# Reading substitutions in a minibinder for 7-carboxy-7-deazaguanine synthase

The target is 7-carboxy-7-deazaguanine synthase.

Target sequence: MQLNICEIFYSLQGESSFTGLPCIFIRLSGCNLACSWCDTEYANTESHPMTIDQILKKTLSYNCNLVEITGGEPLLQDGTPVLISALLDKNYQVLLETNGSKSIKNISLDCIKIMDIKCPSSNESDSFLPENINFLTQQDEIKFVISSRKDYEFAKAIIDTKLRKISPKKIHLSPVFGQISPDAIAGWMIDDNLHARLSLQQHKIIWDPDKRGV

Starting binder sequence: NDDLDELLEELEELDEEEDEAEEEYQEKKAKTKNEKLRRELLEEYHKKAASYMKEEWKILIEYAEKMDQ

Here is the predicted structure of the unmutated complex.
Amino acid sequence: MQLNICEIFYSLQGESSFTGLPCIFIRLSGCNLACSWCDTEYANTESHPMTIDQILKKTLSYNCNLVEITGGEPLLQDGTPVLISALLDKNYQVLLETNGSKSIKNISLDCIKIMDIKCPSSNESDSFLPENINFLTQQDEIKFVISSRKDYEFAKAIIDTKLRKISPKKIHLSPVFGQISPDAIAGWMIDDNLHARLSLQQHKIIWDPDKRGV
Amino acid sequence: NDDLDELLEELEELDEEEDEAEEEYQEKKAKTKNEKLRRELLEEYHKKAASYMKEEWKILIEYAEKMDQ
């Protein structure tokens, strides 16, 4: 059983409720979307086949209990659910970052899903499978990457109509770094009394925004 | 604004249809302990809900486009 891996590295989580915690990142190669502001386009061209055992061995070398599977789009690979189960069997806390264009129905409920719902400015907002919302659990999180007022209004409409059962603590609005100021989004959230979390990409504050492997 | 109000009304109607589908599912589920039947009822409900949600998603995108105007 092999997966196509772009990189495996150890750093601090810069997003989600796990911001600031040491985290192992397993970035899978390949994505089915061409988002306007993708920071990880290199994941489409850098690929190294690795077996599940090779991935686990590398992961164990970091002596860290938190693992995020990300990419590209991890759910493009049929082996991703097997990798998730293998990591869970080793008692890792497992995060899966996905764009939600593939079903999460068969992903273990013990895996925390962080779903990046693409806003209209990405030109990929049509790619999301809305039925994925029905498979979310209380531990899962939603992320909206915002570059404009249009993106904010899209996110707000979804939050108000489809995410009423999701805790505001688990709903993240993240500014596109360099495209929109965080204070604009904060002002909109306050004016609208929107119950969600403004989430900054901590790693872009700590390190050079263009730095890879962090 | 009248166009935005119509879109929000359409979303509300679809949300009501989803709620009705969920209520029907819960009522049928409560009438049986047969696990095979309960799974079939859940799949039927998810299929109906997915249909309504896909329609709502198109409306949400249209709503965002009109807010940009």

All structures here are computed, and every statement about binding is a prediction drawn from a modeled interface rather than a measurement.

## Step 1: I61K

The binder substitution I61K is predicted to diminish binding greatly relative to the starting design, our first parent. I61 sits on the binder's second helix and rests against target residues S125, D126 and F154. Lysine replaces a branched hydrocarbon with a flexible, charged chain, which may suit the ring of F154 less well. However, the variant has no reliable modeled pose, so that explanation is tentative. The parent stays.

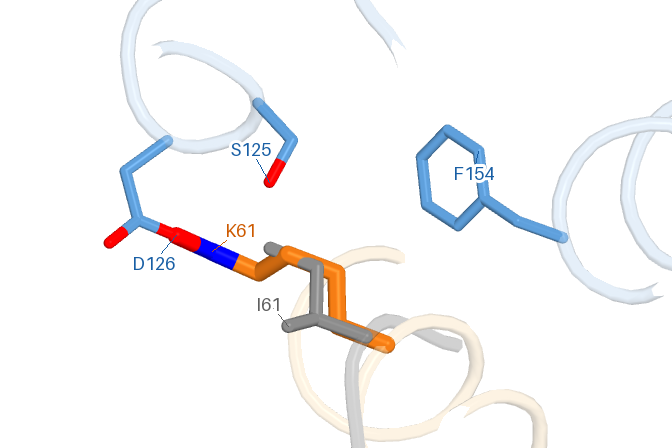
I61K beside target S125, D126 and F154, with the old side chain in gray, the new one in orange and target residues in blue. Only one of the repeated predictions is pictured each time, with dashes for its possible hydrogen bonds; a bond that most other predictions lack is treated as absent in the text.

## Step 2: E43Q

With E43Q, predicted binding diminishes. In the parent, E43 on the second helix forms a salt bridge with the target's K105. Glutamine is about the same size but neutral, so the lost charge pairing is a plausible cause, although the variant cannot be placed on the target with confidence. E43 is retained.

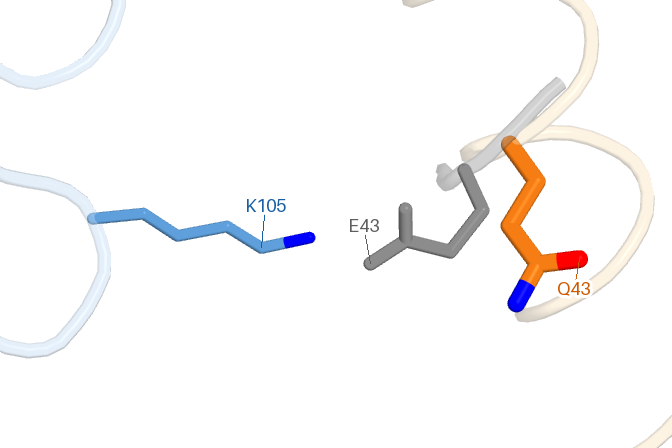
E43Q shown with target K105.

## Step 3: W57E/A64W

Together, W57E/A64W are predicted to diminish binding sharply. Binder W57 nestles among target I117, F128, P130, F154 and I158, and hydrogen-bonds to the backbone of S125. Two turns along the same helix, the small A64 meets target F154.

Glutamate would bring a charge into a largely hydrophobic pocket, while tryptophan at 64 would need far more room than alanine. Either could be harmful, and with both changed and no trustworthy pose, we cannot divide the blame. Neither is kept.

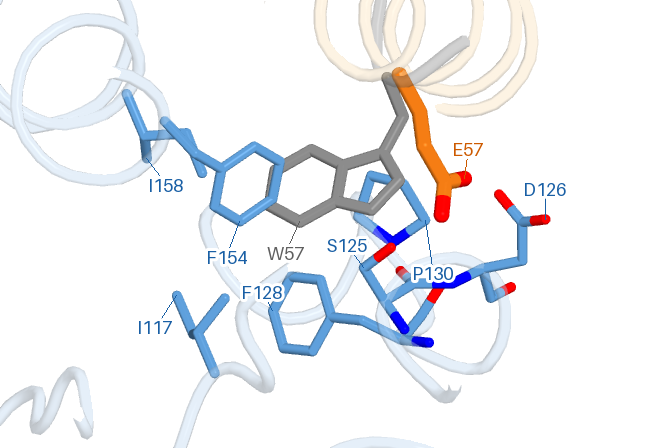
W57E, with the variant laid onto the parent's pose, among target I117, S125, D126, F128, P130, F154 and I158.

## Step 4: M67A

M67A is predicted to boost binding. Near the end of the second helix, methionine lies against the target's E153, and alanine keeps that contact. A long nonpolar chain may offer little beside a glutamate, whereas alanine favors a helix and has no flexible side chain to immobilize. The contacts alone do not account for the gain. This variant becomes the parent.

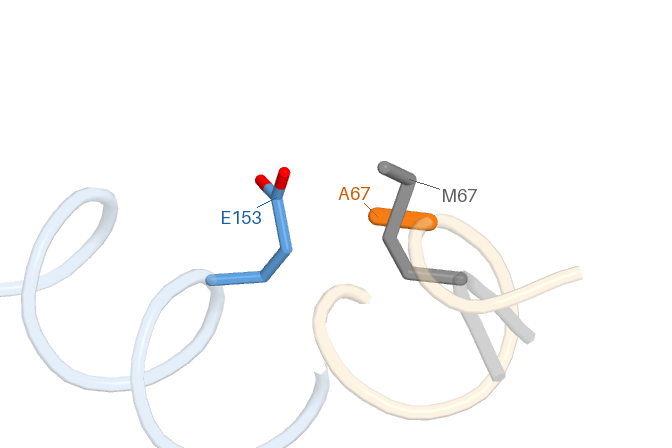
M67A next to target E153.

## Step 5: M53I

Predicted binding diminishes with M53I. From the second helix, methionine reaches target P130, E131, I133 and N134, while isoleucine retains only P130 and I133. Binder W57 also loses touch with P130. New contacts from binder H46 to target N134 and from binder L60 to target F154 evidently do not compensate.

Both side chains are hydrophobic, so shape is the likelier issue: isoleucine is shorter and branches near the backbone, where methionine can bend along a surface. M53 stays.

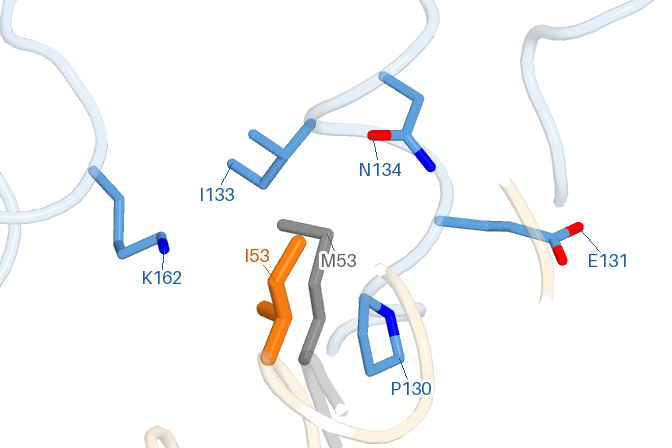
M53I with target P130, E131, I133, N134 and K162.

## Step 6: D68S

The substitution D68S is predicted to boost binding. At the tip of the second helix, aspartate touches the target's K150 without forming a salt bridge. Serine touches both K150 and R149. Removing an acid beside two basic residues might seem costly, but a small, neutral polar group may simply settle against them more easily. D68S joins M67A in the parent.

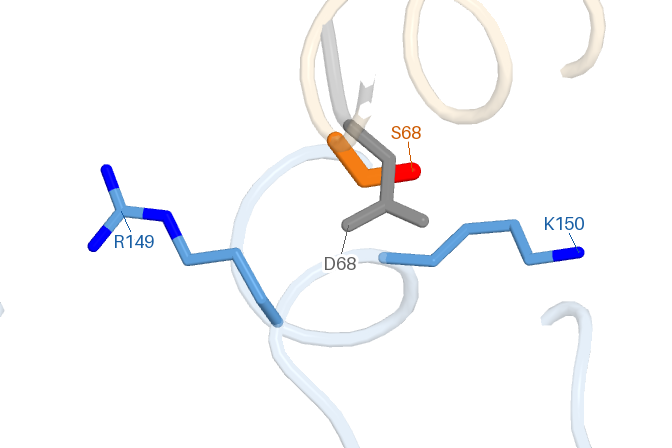
D68S alongside target R149 and K150.

## Step 7: I61L

I61L leaves predicted binding essentially unchanged. Leucine keeps the contact with target F154 but gives up those with the loop residues S125 and D126. This suggests that the loop contacts are dispensable when a similar hydrophobic side chain still covers the ring. With no gain, the parent keeps I61.

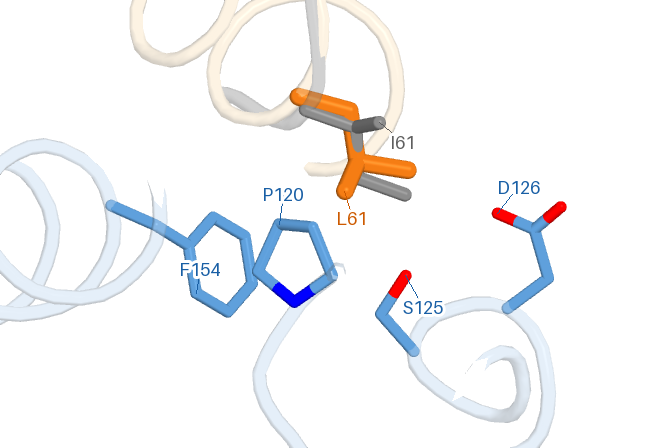
I61L near target P120, S125, D126 and F154.

## Step 8: H46E/E56Q

The pair H46E/E56Q is predicted to boost binding. Both lie on the second helix. Position 46 trades histidine's contact with target F135 for a glutamate salt bridge to target K105. At 56, a salt bridge with target K162 becomes a hydrogen bond from glutamine. Elsewhere, binder E18 loses its salt bridge to K162, and binder M53 leaves target I133.

The new pairing with K105 may help, and K162 may not need so many acidic partners. Since the substitutions arrive together, neither can be credited alone. Both are carried forward.

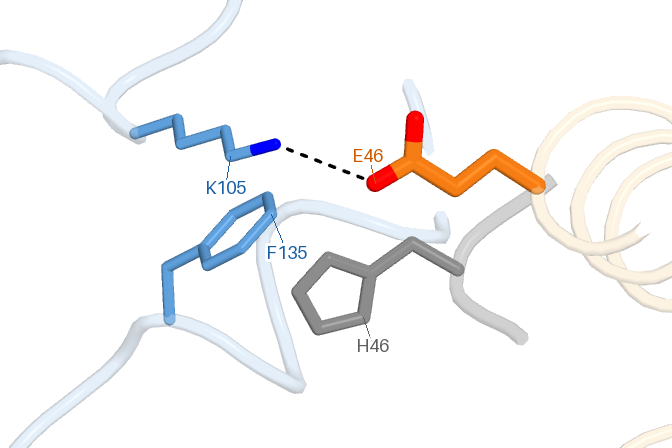
H46E with target K105 and F135.

## Step 9: Q56D

Q56D is expected to diminish binding. Glutamine's hydrogen bond to target K162 gives way to direct contact and a salt bridge from aspartate. A salt bridge is therefore no guarantee of improvement. Aspartate is shorter and less favorable in a helix, and those costs may outweigh an exposed charge pair. The parent retains Q56.

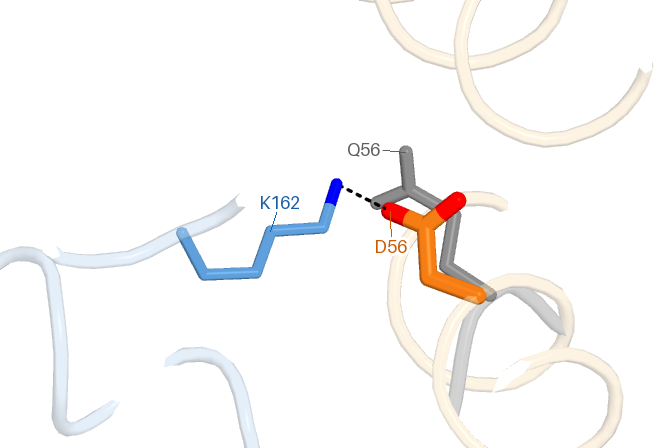
Q56D facing target K162.

## Step 10: K58R/L60K

A large loss of binding is predicted for K58R/L60K. On the second helix, K58 has no persistent target contact, whereas L60 lies against target A157 and I158. The variant yields no dependable pose. Placing a charge against that nonpolar patch is the more obvious suspect, since arginine at 58 preserves the existing charge, but the pair does not isolate it. Both are discarded.

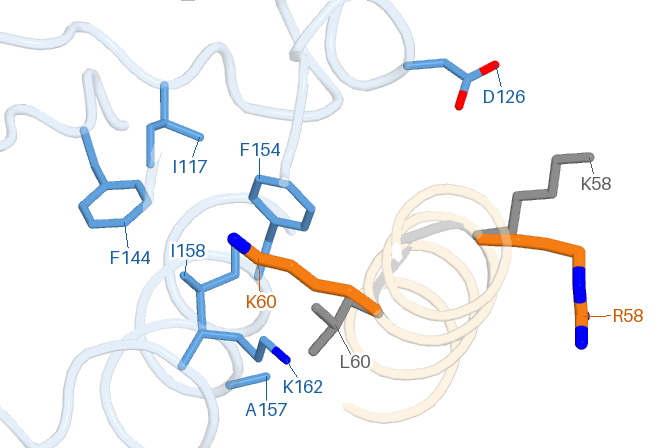
K58R/L60K, with the variant laid onto the parent's pose, near target I117, D126, F144, F154, A157, I158 and K162.

## Step 11: A64F

A64F is predicted to diminish binding severely. In the parent, alanine fits against target E153 and F154, where the binder's second helix runs close to a target helix. Phenylalanine could in principle pair with F154, but it probably lacks the room. Crowding remains an inference, because the variant's placement is uncertain. A64 stays.

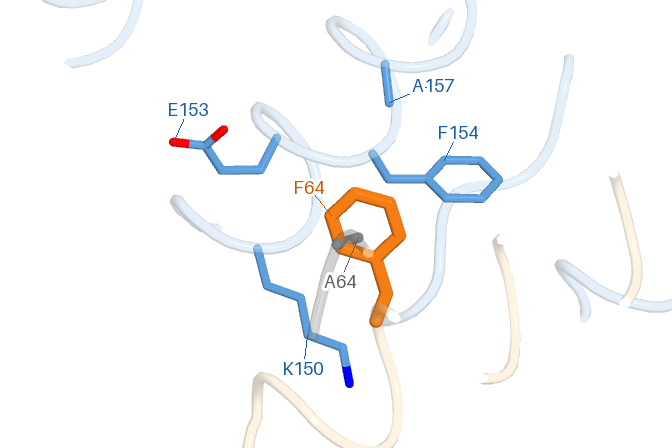
A64F beside target K150, E153, F154 and A157.

## Step 12: K54H

For K54H, the prediction is a boost in binding. Lysine at this second-helix position only grazes the target's P130. Histidine lies against both L129 and P130 and hydrogen-bonds to target E131. Its compact ring offers a flat face for the loop and polar nitrogens for the glutamate, which plausibly explains the gain. The new parent carries H54.

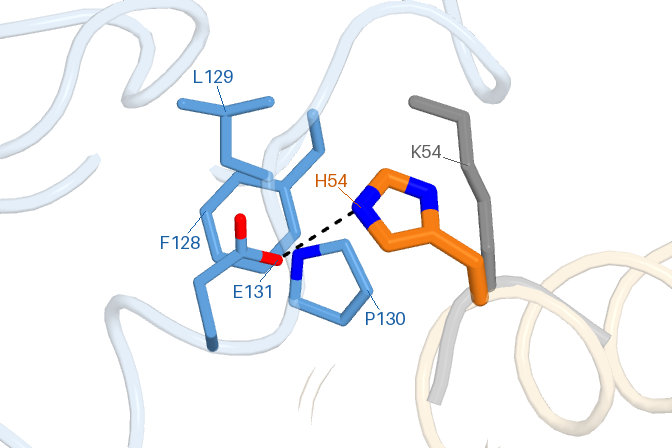
K54H with target F128, L129, P130 and E131.

## Step 13: E17L/I61K

E17L/I61K is predicted to leave binding about the same. Position 17, on the first helix, makes no lasting target contact as either residue. K61 loses target S125 but still touches D126 and F154, and adds a salt bridge to D126. Binder E18 gains a hydrogen bond to target N134, and binder Q56 gains close contact with target K162.

Compare step 1, where I61K alone brought a steep predicted loss. Here lysine's hydrocarbon stem apparently serves F154 while its tip pairs with D126, so charge at 61 is not always harmful. The intervening substitutions or E17L may make the difference, and we cannot tell which. The parent is unchanged.

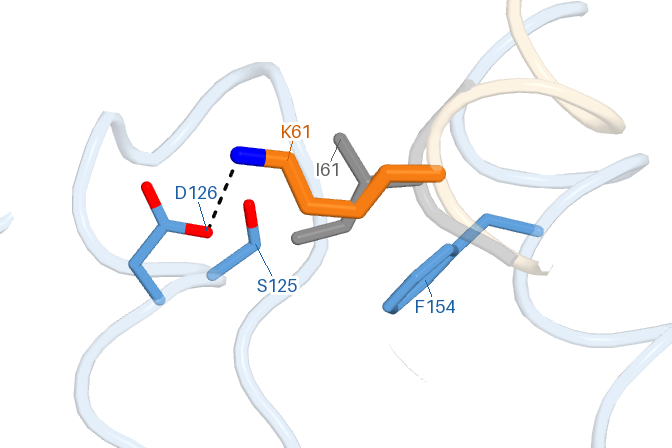
I61K with target S125, D126 and F154.

## Step 14: L7F

L7F is predicted to diminish binding. Neither leucine nor phenylalanine at this first-helix position makes sustained contact with the target, yet binder L60 loses its contact with target I158. The larger ring might disturb how the binder's helices fit together, though the contacts do not establish this. L7 is kept.

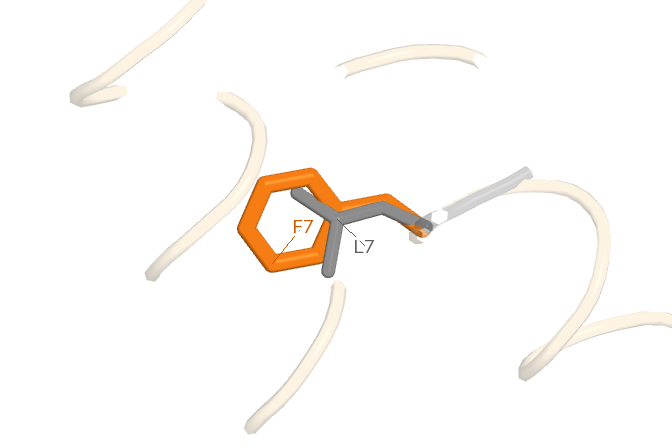
L7F, with no target residue close enough to be drawn.

## Step 15: L60A

Predicted binding diminishes greatly with L60A. Leucine covers target A157 and I158, while alanine touches F154 and I158. Binder H54 also loses target L129. Other contacts appear, pairing binder L11 with target T161, binder E18 with target K162 by a salt bridge, and binder M53 with target I133.

These do not rescue the design, probably because a methyl group leaves the hydrophobic patch underfilled. This single substitution supports the suspicion from step 10 that leucine matters here. The parent keeps L60.

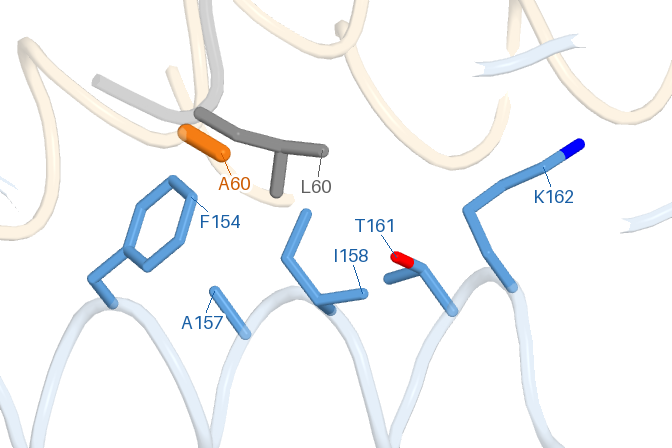
L60A among target F154, A157, I158, T161 and K162.

## Step 16: A64M

A64M is predicted to diminish binding markedly. Methionine touches target E153 and F154 just as alanine does, but its neighbors suffer: binder L60 and Y63 lose target A157, and binder I61 loses target F154. A regained salt bridge between binder E18 and target K162 does not make up for this.

The pattern suggests that extra bulk wedges the helices apart, consistent with both aromatic variants at 64. The substitution is not kept.

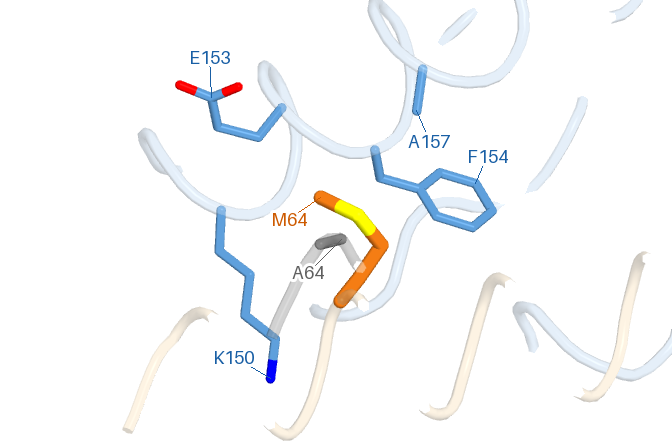
A64M beside target K150, E153, F154 and A157.

## The final design

The best design overall is the parent from step 12, carrying H46E/K54H/E56Q/M67A/D68S. It is predicted to bind far better than the starting design, and its interface is modeled with confidence.

Final binder sequence: NDDLDELLEELEELDEEEDEAEEEYQEKKAKTKNEKLRRELLEEYEKKAASYMHEQWKILIEYAEKASQ

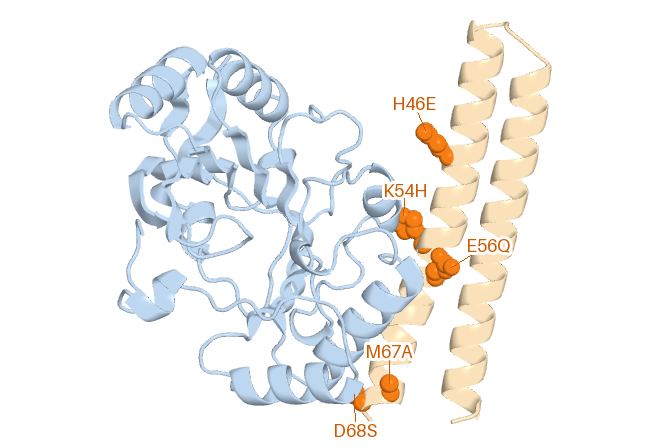
The whole final complex, with the target in pale blue, the binder in pale orange and side chains that differ from the start as orange spheres.

## What this target wants from a binder

The predictions favor a helix with a well-fitted hydrophobic center. Binder W57 occupies the pocket formed by target I117, F128, P130, F154 and I158, although it was never changed alone. Leucine at 60 covers target A157 and I158, and flexible methionine at 53 is preferred to isoleucine near target P130. Position 61 accepts isoleucine or leucine against target F154, while lysine there depends on context. Position 64 should stay as small as alanine.

Around that center, the predictions favor histidine at 54 for target L129, P130 and E131, and the small A67 and S68 beside target E153, R149 and K150. E46 and Q56 are favored as a pair, meeting target K105 and K162 respectively. Binder D15 and E65 add modeled salt bridges to target K162 and K150, though neither was varied.

The changes to avoid, on these predictions, are bulk at 64, shrinking L60, aspartate at 56, phenylalanine at 7 and, more tentatively, charge at 57 or 60 or neutralizing E43. Fit appears to matter more than adding a salt bridge.